The target is the bacterial sporulation protein YabP.

Target sequence: MAEEKKKGRHTLNMEERERVRIGGVMEVLSFDEDGIMMETTCGLLLLKGAGMHIGKLDLEAGDVVVDGSIDSMTYSDGTLAEKHSILGRLFR

Starting minibinder sequence: SEKEEEAKAIFEKFKNKSRRVMRKFQKFLEEHGDDDSEEAKEELKEIYEENRAVVSEFEEALKAVQ

Here is the predicted structure of the unmutated complex.
Amino acid sequence: MAEEKKKGRHTLNMEERERVRIGGVMEVLSFDEDGIMMETTCGLLLLKGAGMHIGKLDLEAGDVVVDGSIDSMTYSDGTLAEKHSILGRLFR
Amino acid sequence: SEKEEEAKAIFEKFKNKSRRVMRKFQKFLEEHGDDDSEEAKEELKEIYEENRAVVSEFEEALKAVQ
């Protein structure tokens, strides 16, 4: 039985707080220069920062590259209340 | 529990709309990743606005579920 390549395991690699390479991304839910919300195979991920933008996006592979200044990375297990609260934080 | 099922449906609709915007964004990056033209800047602005609208719709829909 050949091993299938799946939408990857969740990984997060950050260089100099200026570039984050993220794998295992199931959805990019919202984005702007201050925040980016993604659903990953390990939960919801909120990136907060300044001047952020998506430099590379491959939805089939589940890969995203974010460039900018990274201030924080927050995971949530994804209750509906948490999803609503996190999205509200993104667009304040 | 009817409220929970309704909220789940609202979130799934949000994810579907968000995915459509992100597919446009992926195509934009593939075609215009290094393009600084005013046309490319305007298209990028429209993508950002579309994403913001989808998020706003989702937030409004969730407020209606009590």

All structures and binding effects described here are computed predictions, not measurements.

## Round 1: Q26F+V55E

The binder's Gln26, in helix 1, touches target Leu57 and hydrogen-bonds to the Leu59 backbone. Its Val55, in helix 2, rests against target Ser30 and Phe91.

The variant is predicted to be a far worse binder than the starting design, which remains the incumbent. It cannot be placed reliably on YabP. Losing a backbone hydrogen bond or pushing a charge against an aromatic ring could each be responsible.

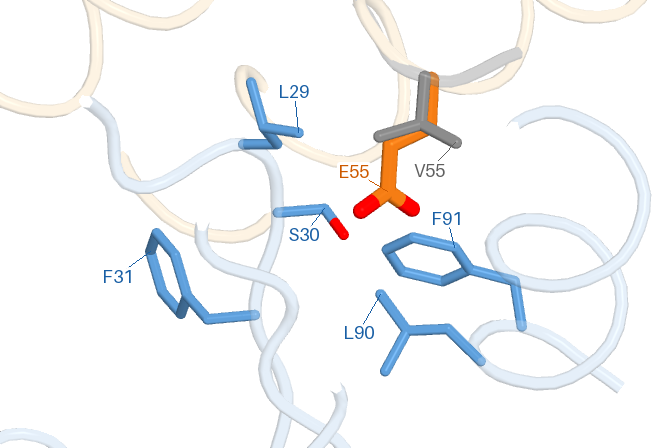
V55E overlaid on the earlier pose near target Ser30 and Phe91, with the old side chain gray, the new one orange and target residues blue. In every panel, a dashed line is a polar contact in that particular model; only those that persist from model to model count as bonds in the text.

## Round 2: K15Y+Y48Q

The binder's Lys15 forms a salt bridge with target Glu39, and its Tyr48 lies against target Phe31 and Asp32.

The edited sequence is modelled to bind about as tightly, so the incumbent stays. Tyr15 hydrogen-bonds to target Glu39 and touches Leu29, perhaps compensating for the salt bridge, while Gln48 still reaches target Phe31.

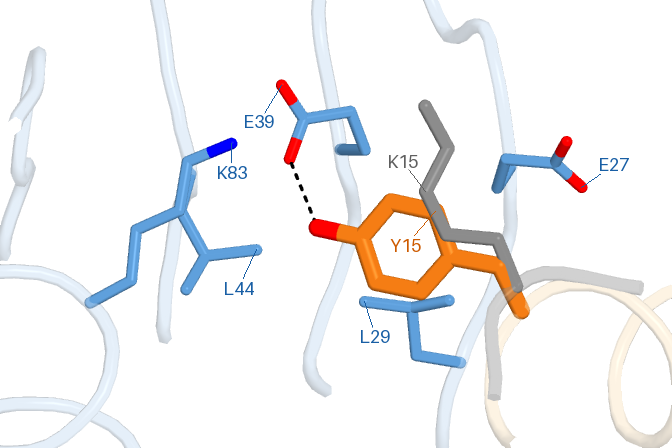
K15Y beside target Leu29 and Glu39.

## Round 3: F11M+V55T

The binder's Phe11 contacts target Leu80 and Lys83, while its Val55 meets target Ser30 and Phe91.

In silico, the pair looks like a wash and is not kept. Met11 retains target Leu80, and Thr55 hydrogen-bonds to target Ser30 while still touching Phe91. Threonine probably fits because it has nearly the shape of valine.

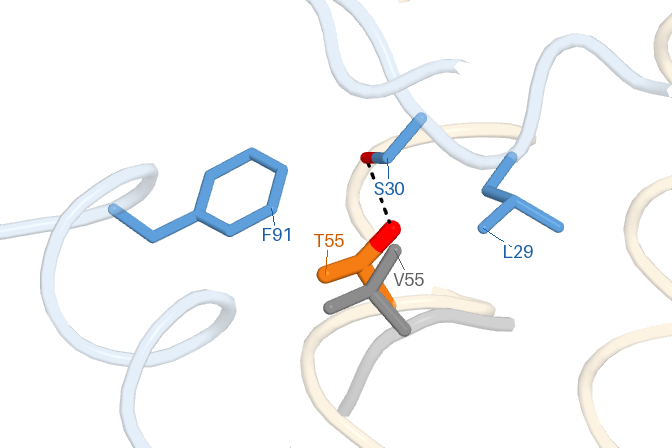
V55T beside target Ser30 and Phe91.

## Round 4: K15N+L29Q

These edits replace the binder's Lys15, paired with target Glu39, and its Leu29, which leans on target Lys56.

They are expected to weaken the complex greatly. Asn15 loses the salt bridge, and binder Phe25 loses target Phe31. Gln29 hydrogen-bonds to the target backbone at Gly55 and Leu57, but such bonds may barely repay the cost of displacing water.

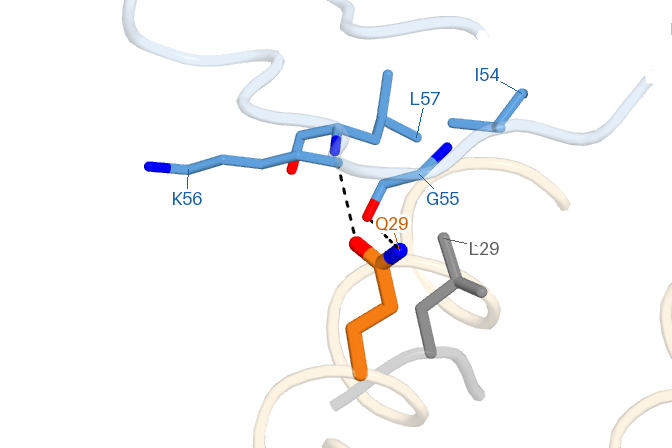
L29Q beside target Gly55, Lys56 and Leu57.

## Round 5: R19H+F25Y

The binder's Arg19 makes a salt bridge with target Glu27. Its Phe25 sits in a hydrophobic patch formed by target Phe31, Ile54 and Leu57.

The variant is predicted to bind about as well as the incumbent and is set aside. In a shifted pose, His19 hydrogen-bonds to target Glu27 and Tyr25 to the target's Ile54 backbone, plausibly offsetting the lost charge pair.

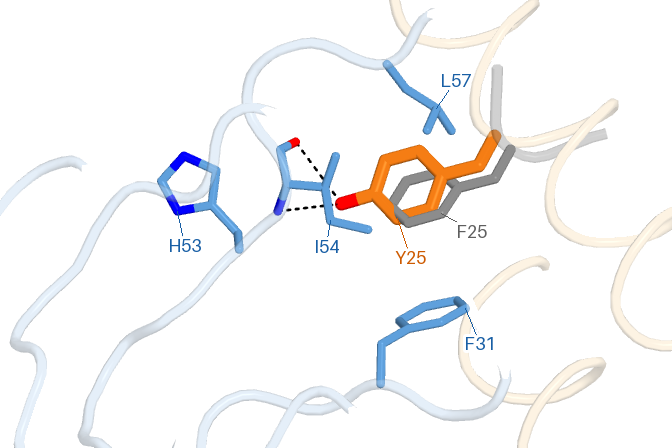
F25Y among target Phe31, Ile54 and Leu57.

## Round 6: V55I+E59K

In helix 2, binder Val55 contacts target Ser30 and Phe91, while binder Glu59 only grazes target His84, Leu87 and Gly88.

This sequence is modelled to bind far more loosely. No dependable pose emerges, so contacts cannot explain why. The extra carbon at 55 may crowd the site, or the charge reversal may be costly.

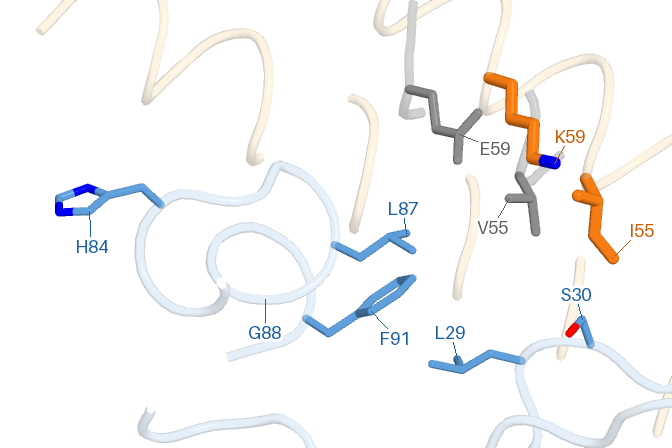
V55I+E59K near target Ser30, His84, Leu87 and Phe91.

## Round 7: F14V+Q26W

The binder's Phe14 spans target Leu29 and Leu87, and its Gln26 engages target Leu57 and the Leu59 backbone.

Computationally, this looks like a downgrade. The binder docks differently, with Val14 on target Phe31 and Trp26 just brushing target Met37. Removing both a ring and a backbone hydrogen bond may undermine the original placement.

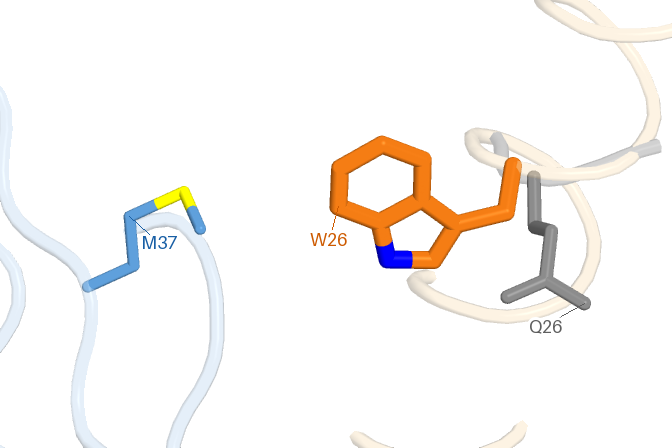
Q26W near target Met37, with the old binder overlaid on the new pose.

## Round 8: E4M+F58W

The binder's Glu4 scarcely reaches target Leu80, whereas its Phe58 rests on target Leu87.

The edits are expected to leave the complex about as stable, and neither is kept. Met4 remains peripheral. Trp58 adds target Met37, but binder Phe14 loses target Leu87 and binder Tyr48 loses target Asp32, so gains and losses may cancel.

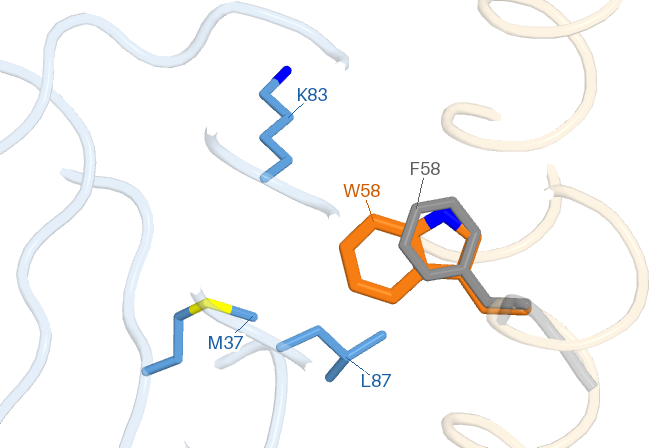
F58W beside target Met37 and Leu87.

## Round 9: F11Y+R23L

The binder's Phe11 touches target Leu80 and Lys83, and its Arg23 forms a salt bridge with target Glu60.

The variant is predicted to be a better binder and becomes the incumbent. Tyr11 keeps target Leu80, reaches Leu29 and hydrogen-bonds to Glu39. Leu23 settles against Leu59 in a target loop, and binder Lys15 gains target Leu29. Nonpolar contact may be worth more here than the salt bridge, though either edit could carry the gain.

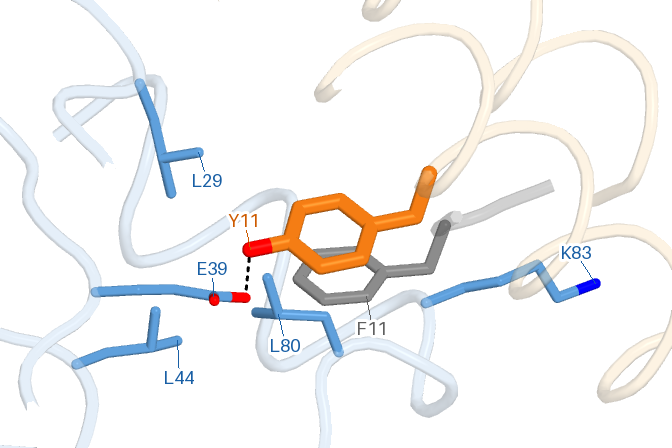
F11Y among target Leu29, Glu39 and Leu80.

## Round 10: M22Q+L62H

In the new incumbent, Met22 lies against target Val28, Phe31 and Leu57, while Leu62 has no lasting partner.

The edited sequence is modelled to bind much more loosely. The pose shifts, with Gln22 hydrogen-bonding to target Glu27 and the Val28 backbone, and His62 touching target His84. Binder Ser18 loses its bond to the target's Leu29 backbone. A polar amide probably suits the methionine's greasy site poorly.

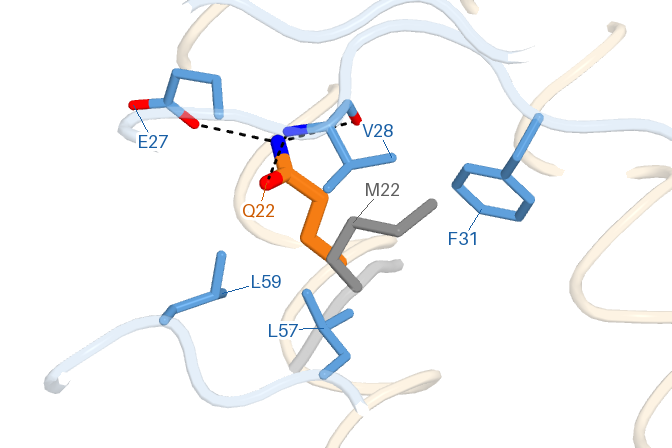
M22Q near target Glu27, Val28 and Phe31.

## Round 11: Y11H+F25D

The binder's Tyr11 contacts target Leu29, Glu39 and Leu80, and its Phe25 covers target Phe31, Ile54 and Leu57.

In silico, this looks about even, and the incumbent stays. The pose is different, however: His11 now sits by target Phe31 and Ile54, while Asp25 hydrogen-bonds to the target backbone at Ile86 and Leu87. The tie therefore does not show that the hydrophobic patch accepts a charge.

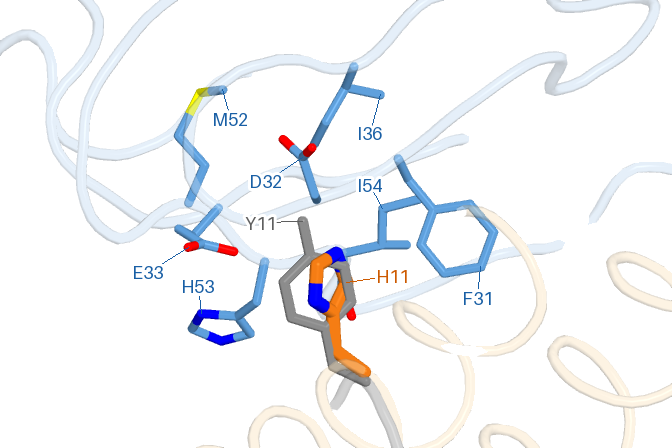
Y11H near target Phe31, Asp32 and Ile54, with the old binder overlaid on the new pose.

## Round 12: V55L+F58L

The incumbent's Val55 touches target Ser30, and its Phe58 makes no consistent contact with YabP.

The pair is expected to weaken the complex severely. Both leucines reach target Phe91, and Leu58 also meets target Leu87, so the new contacts do not explain the loss. Altered packing between the binder's own helices is one possibility.

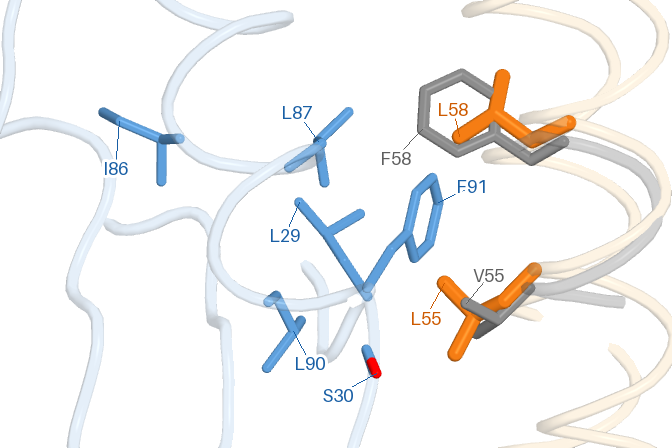
V55L+F58L near target Ser30, Leu87 and Phe91.

## Round 13: L29D+Q66E

The binder's Leu29 lies along target Lys56, while its terminal Gln66 has no stable contact.

The variant is predicted to bind less well than the incumbent. Instead of pairing with the lysine, Asp29 ends up by target His84 and Leu87 in a different pose, and Glu66 skims target Lys56. The original site may prefer a nonpolar partner for the lysine's hydrocarbon stem.

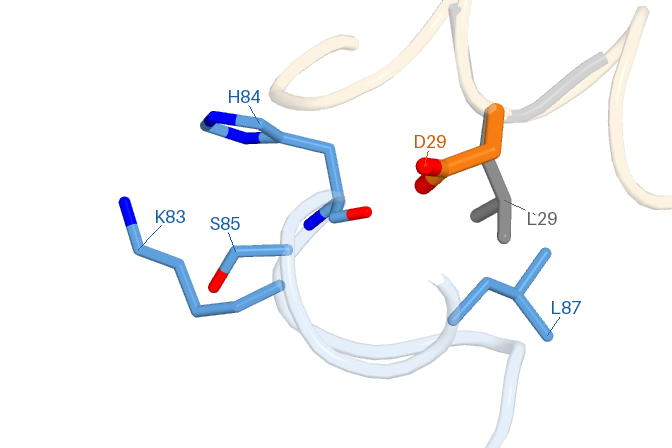
L29D near target His84 and Leu87, with the old binder overlaid on the new pose.

## Round 14: L23F+F58V

The binder's Leu23 rests on target Leu59, and its Phe58 lacks a regular target partner.

This sequence is modelled to bind far less tightly. Phe23 hardly reaches target Leu59, Val58 finds no partner, and binder Tyr11 loses target Leu80. The ring may fit the loop poorly, or shrinking position 58 may remove internal support.

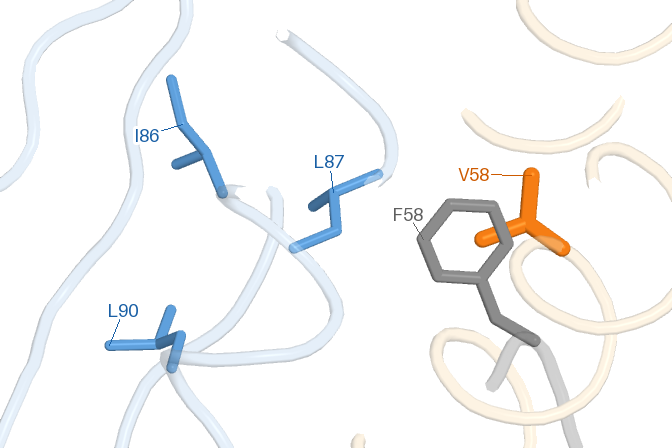
F58V with target Ile86, Leu87 and Leu90.

## Round 15: F14Y+Q66E

The incumbent's Phe14 contacts target Leu29, while its Gln66 stays largely clear of YabP.

The computed result is a step down. The binder changes pose, placing Tyr14 on target Phe31 and Glu66 against target Lys56. A hydroxyl may be unwelcome at 14, although Q66E also accompanies a changed pose in round 13.

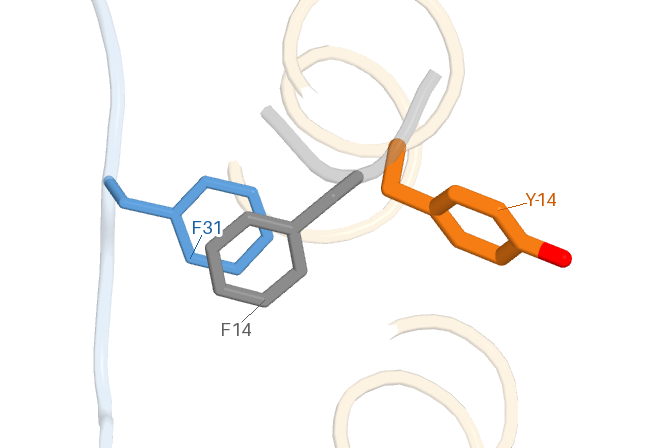
F14Y near target Phe31, with the old binder overlaid on the new pose.

## Round 16: F14W+F25W

These edits enlarge binder Phe14, on target Leu29, and binder Phe25, on target Phe31, Ile54 and Leu57.

They are expected to weaken the complex. Trp14 reaches target Leu87 and Phe91, and both indoles hydrogen-bond to the target backbone, yet binder Tyr11 loses target Leu80. Accommodating the larger rings may cost more than their contacts return.

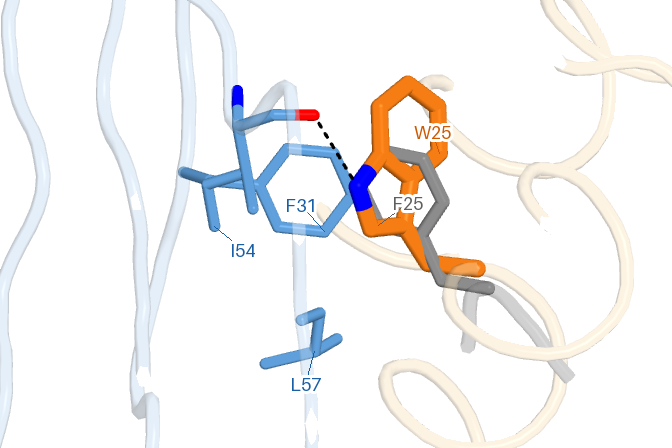
F25W among target Phe31, Ile54 and Leu57.

## Round 17: F14I+M22Y

The binder's Phe14 meets target Leu29, and its Met22 fits against target Val28, Phe31 and Leu57.

The variant is predicted to be a much poorer binder than the incumbent. It docks differently, with Ile14 on target Phe31 and Tyr22 against target Leu29, Ser30 and Met37. Removing one ring and adding another probably spoils the fit of helix 1.

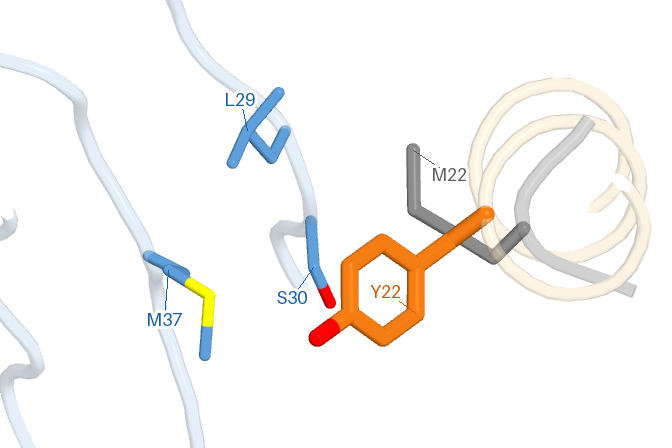
M22Y near target Leu29, Ser30 and Met37, with the old binder overlaid on the new pose.

## Round 18: S18A+F25L

The binder's Ser18 hydrogen-bonds to the target backbone at Val28 and Leu29. Its Phe25 occupies the patch of target Phe31, Ile54 and Leu57.

The edited sequence is modelled to bind more tightly and becomes the incumbent. Ala18 gives up the hydrogen bonds but still touches target Leu29, and Leu25 covers the same patch. Alanine favors helices and has no hydroxyl to strip of water, while leucine may fit more easily, so either could help.

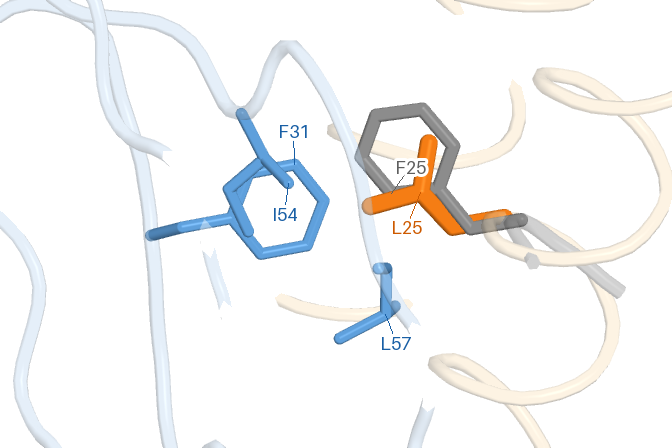
F25L among target Phe31, Ile54 and Leu57.

## Round 19: M22A+Y48I

The binder's Met22 now contacts target Val28, Phe31 and Leu59, and its Tyr48 touches target Phe31.

In silico, this looks like an upgrade, and both edits are kept. Ala22 only grazes the target, while Ile48 meets target Phe31 and Asp32. Binder Ile47 also reaches that ring, and binder Arg19 gains a salt bridge to target Glu3, although binder Tyr11 loses its bond to target Glu39. Smaller side chains may let the helices settle better around target Phe31.

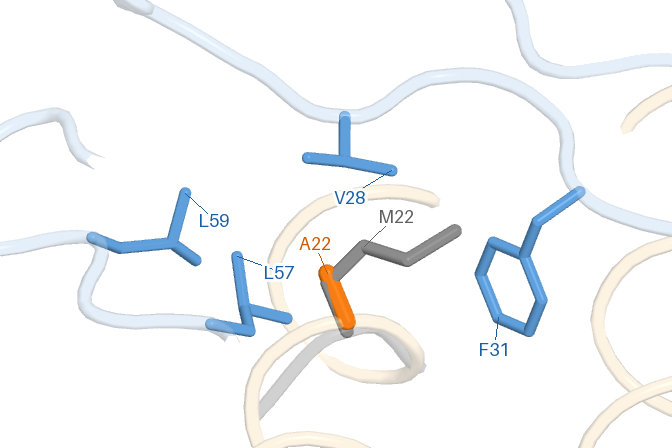
M22A near target Val28, Phe31, Leu57 and Leu59.

## What the predictions favor

The best design carries F11Y+S18A+M22A+R23L+F25L+Y48I. Its interface is modelled with confidence, and it is predicted to bind far better than the starting design.

Final sequence: SEKEEEAKAIYEKFKNKARRVALKLQKFLEEHGDDDSEEAKEELKEIIEENRAVVSEFEEALKAVQ

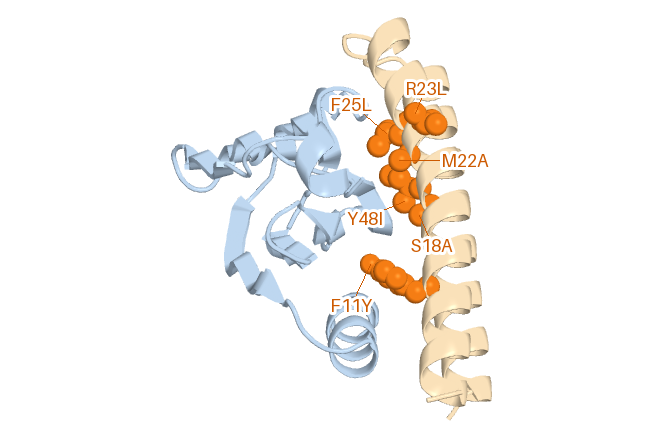
The final complex, with the target pale blue, the binder pale orange and side chains that differ from the start as orange spheres.

The predictions favor compact nonpolar side chains against YabP's strands and the adjoining loop. Binder Leu25, Ile47 and Ile48 gather around target Phe31, binder Leu23 covers target Leu59, and binder Leu29 lies on target Ile54 and Lys56. Alanine suffices at binder positions 18 and 22. Toward the target's helical Leu80 and Leu87, the favored binder residues are aromatic: Tyr11, Phe14 and Phe58. Binder position 55 appears to want the size of valine or threonine.

The polar contacts retained are salt bridges from binder Lys15 and Arg19 to target glutamates, and hydrogen bonds from binder Gln26 and Asn51 to the target backbone.

The predictions disfavor variants that replace binder Phe14, put glutamine or tyrosine at 22, make 26 aromatic or 29 polar, enlarge 55 or shrink 58. Because the edits come in pairs, these preferences are inferences. Extra hydrogen bonds alone are a poor guide, and the predicted gains come from designs that keep the pose while refining the nonpolar fit.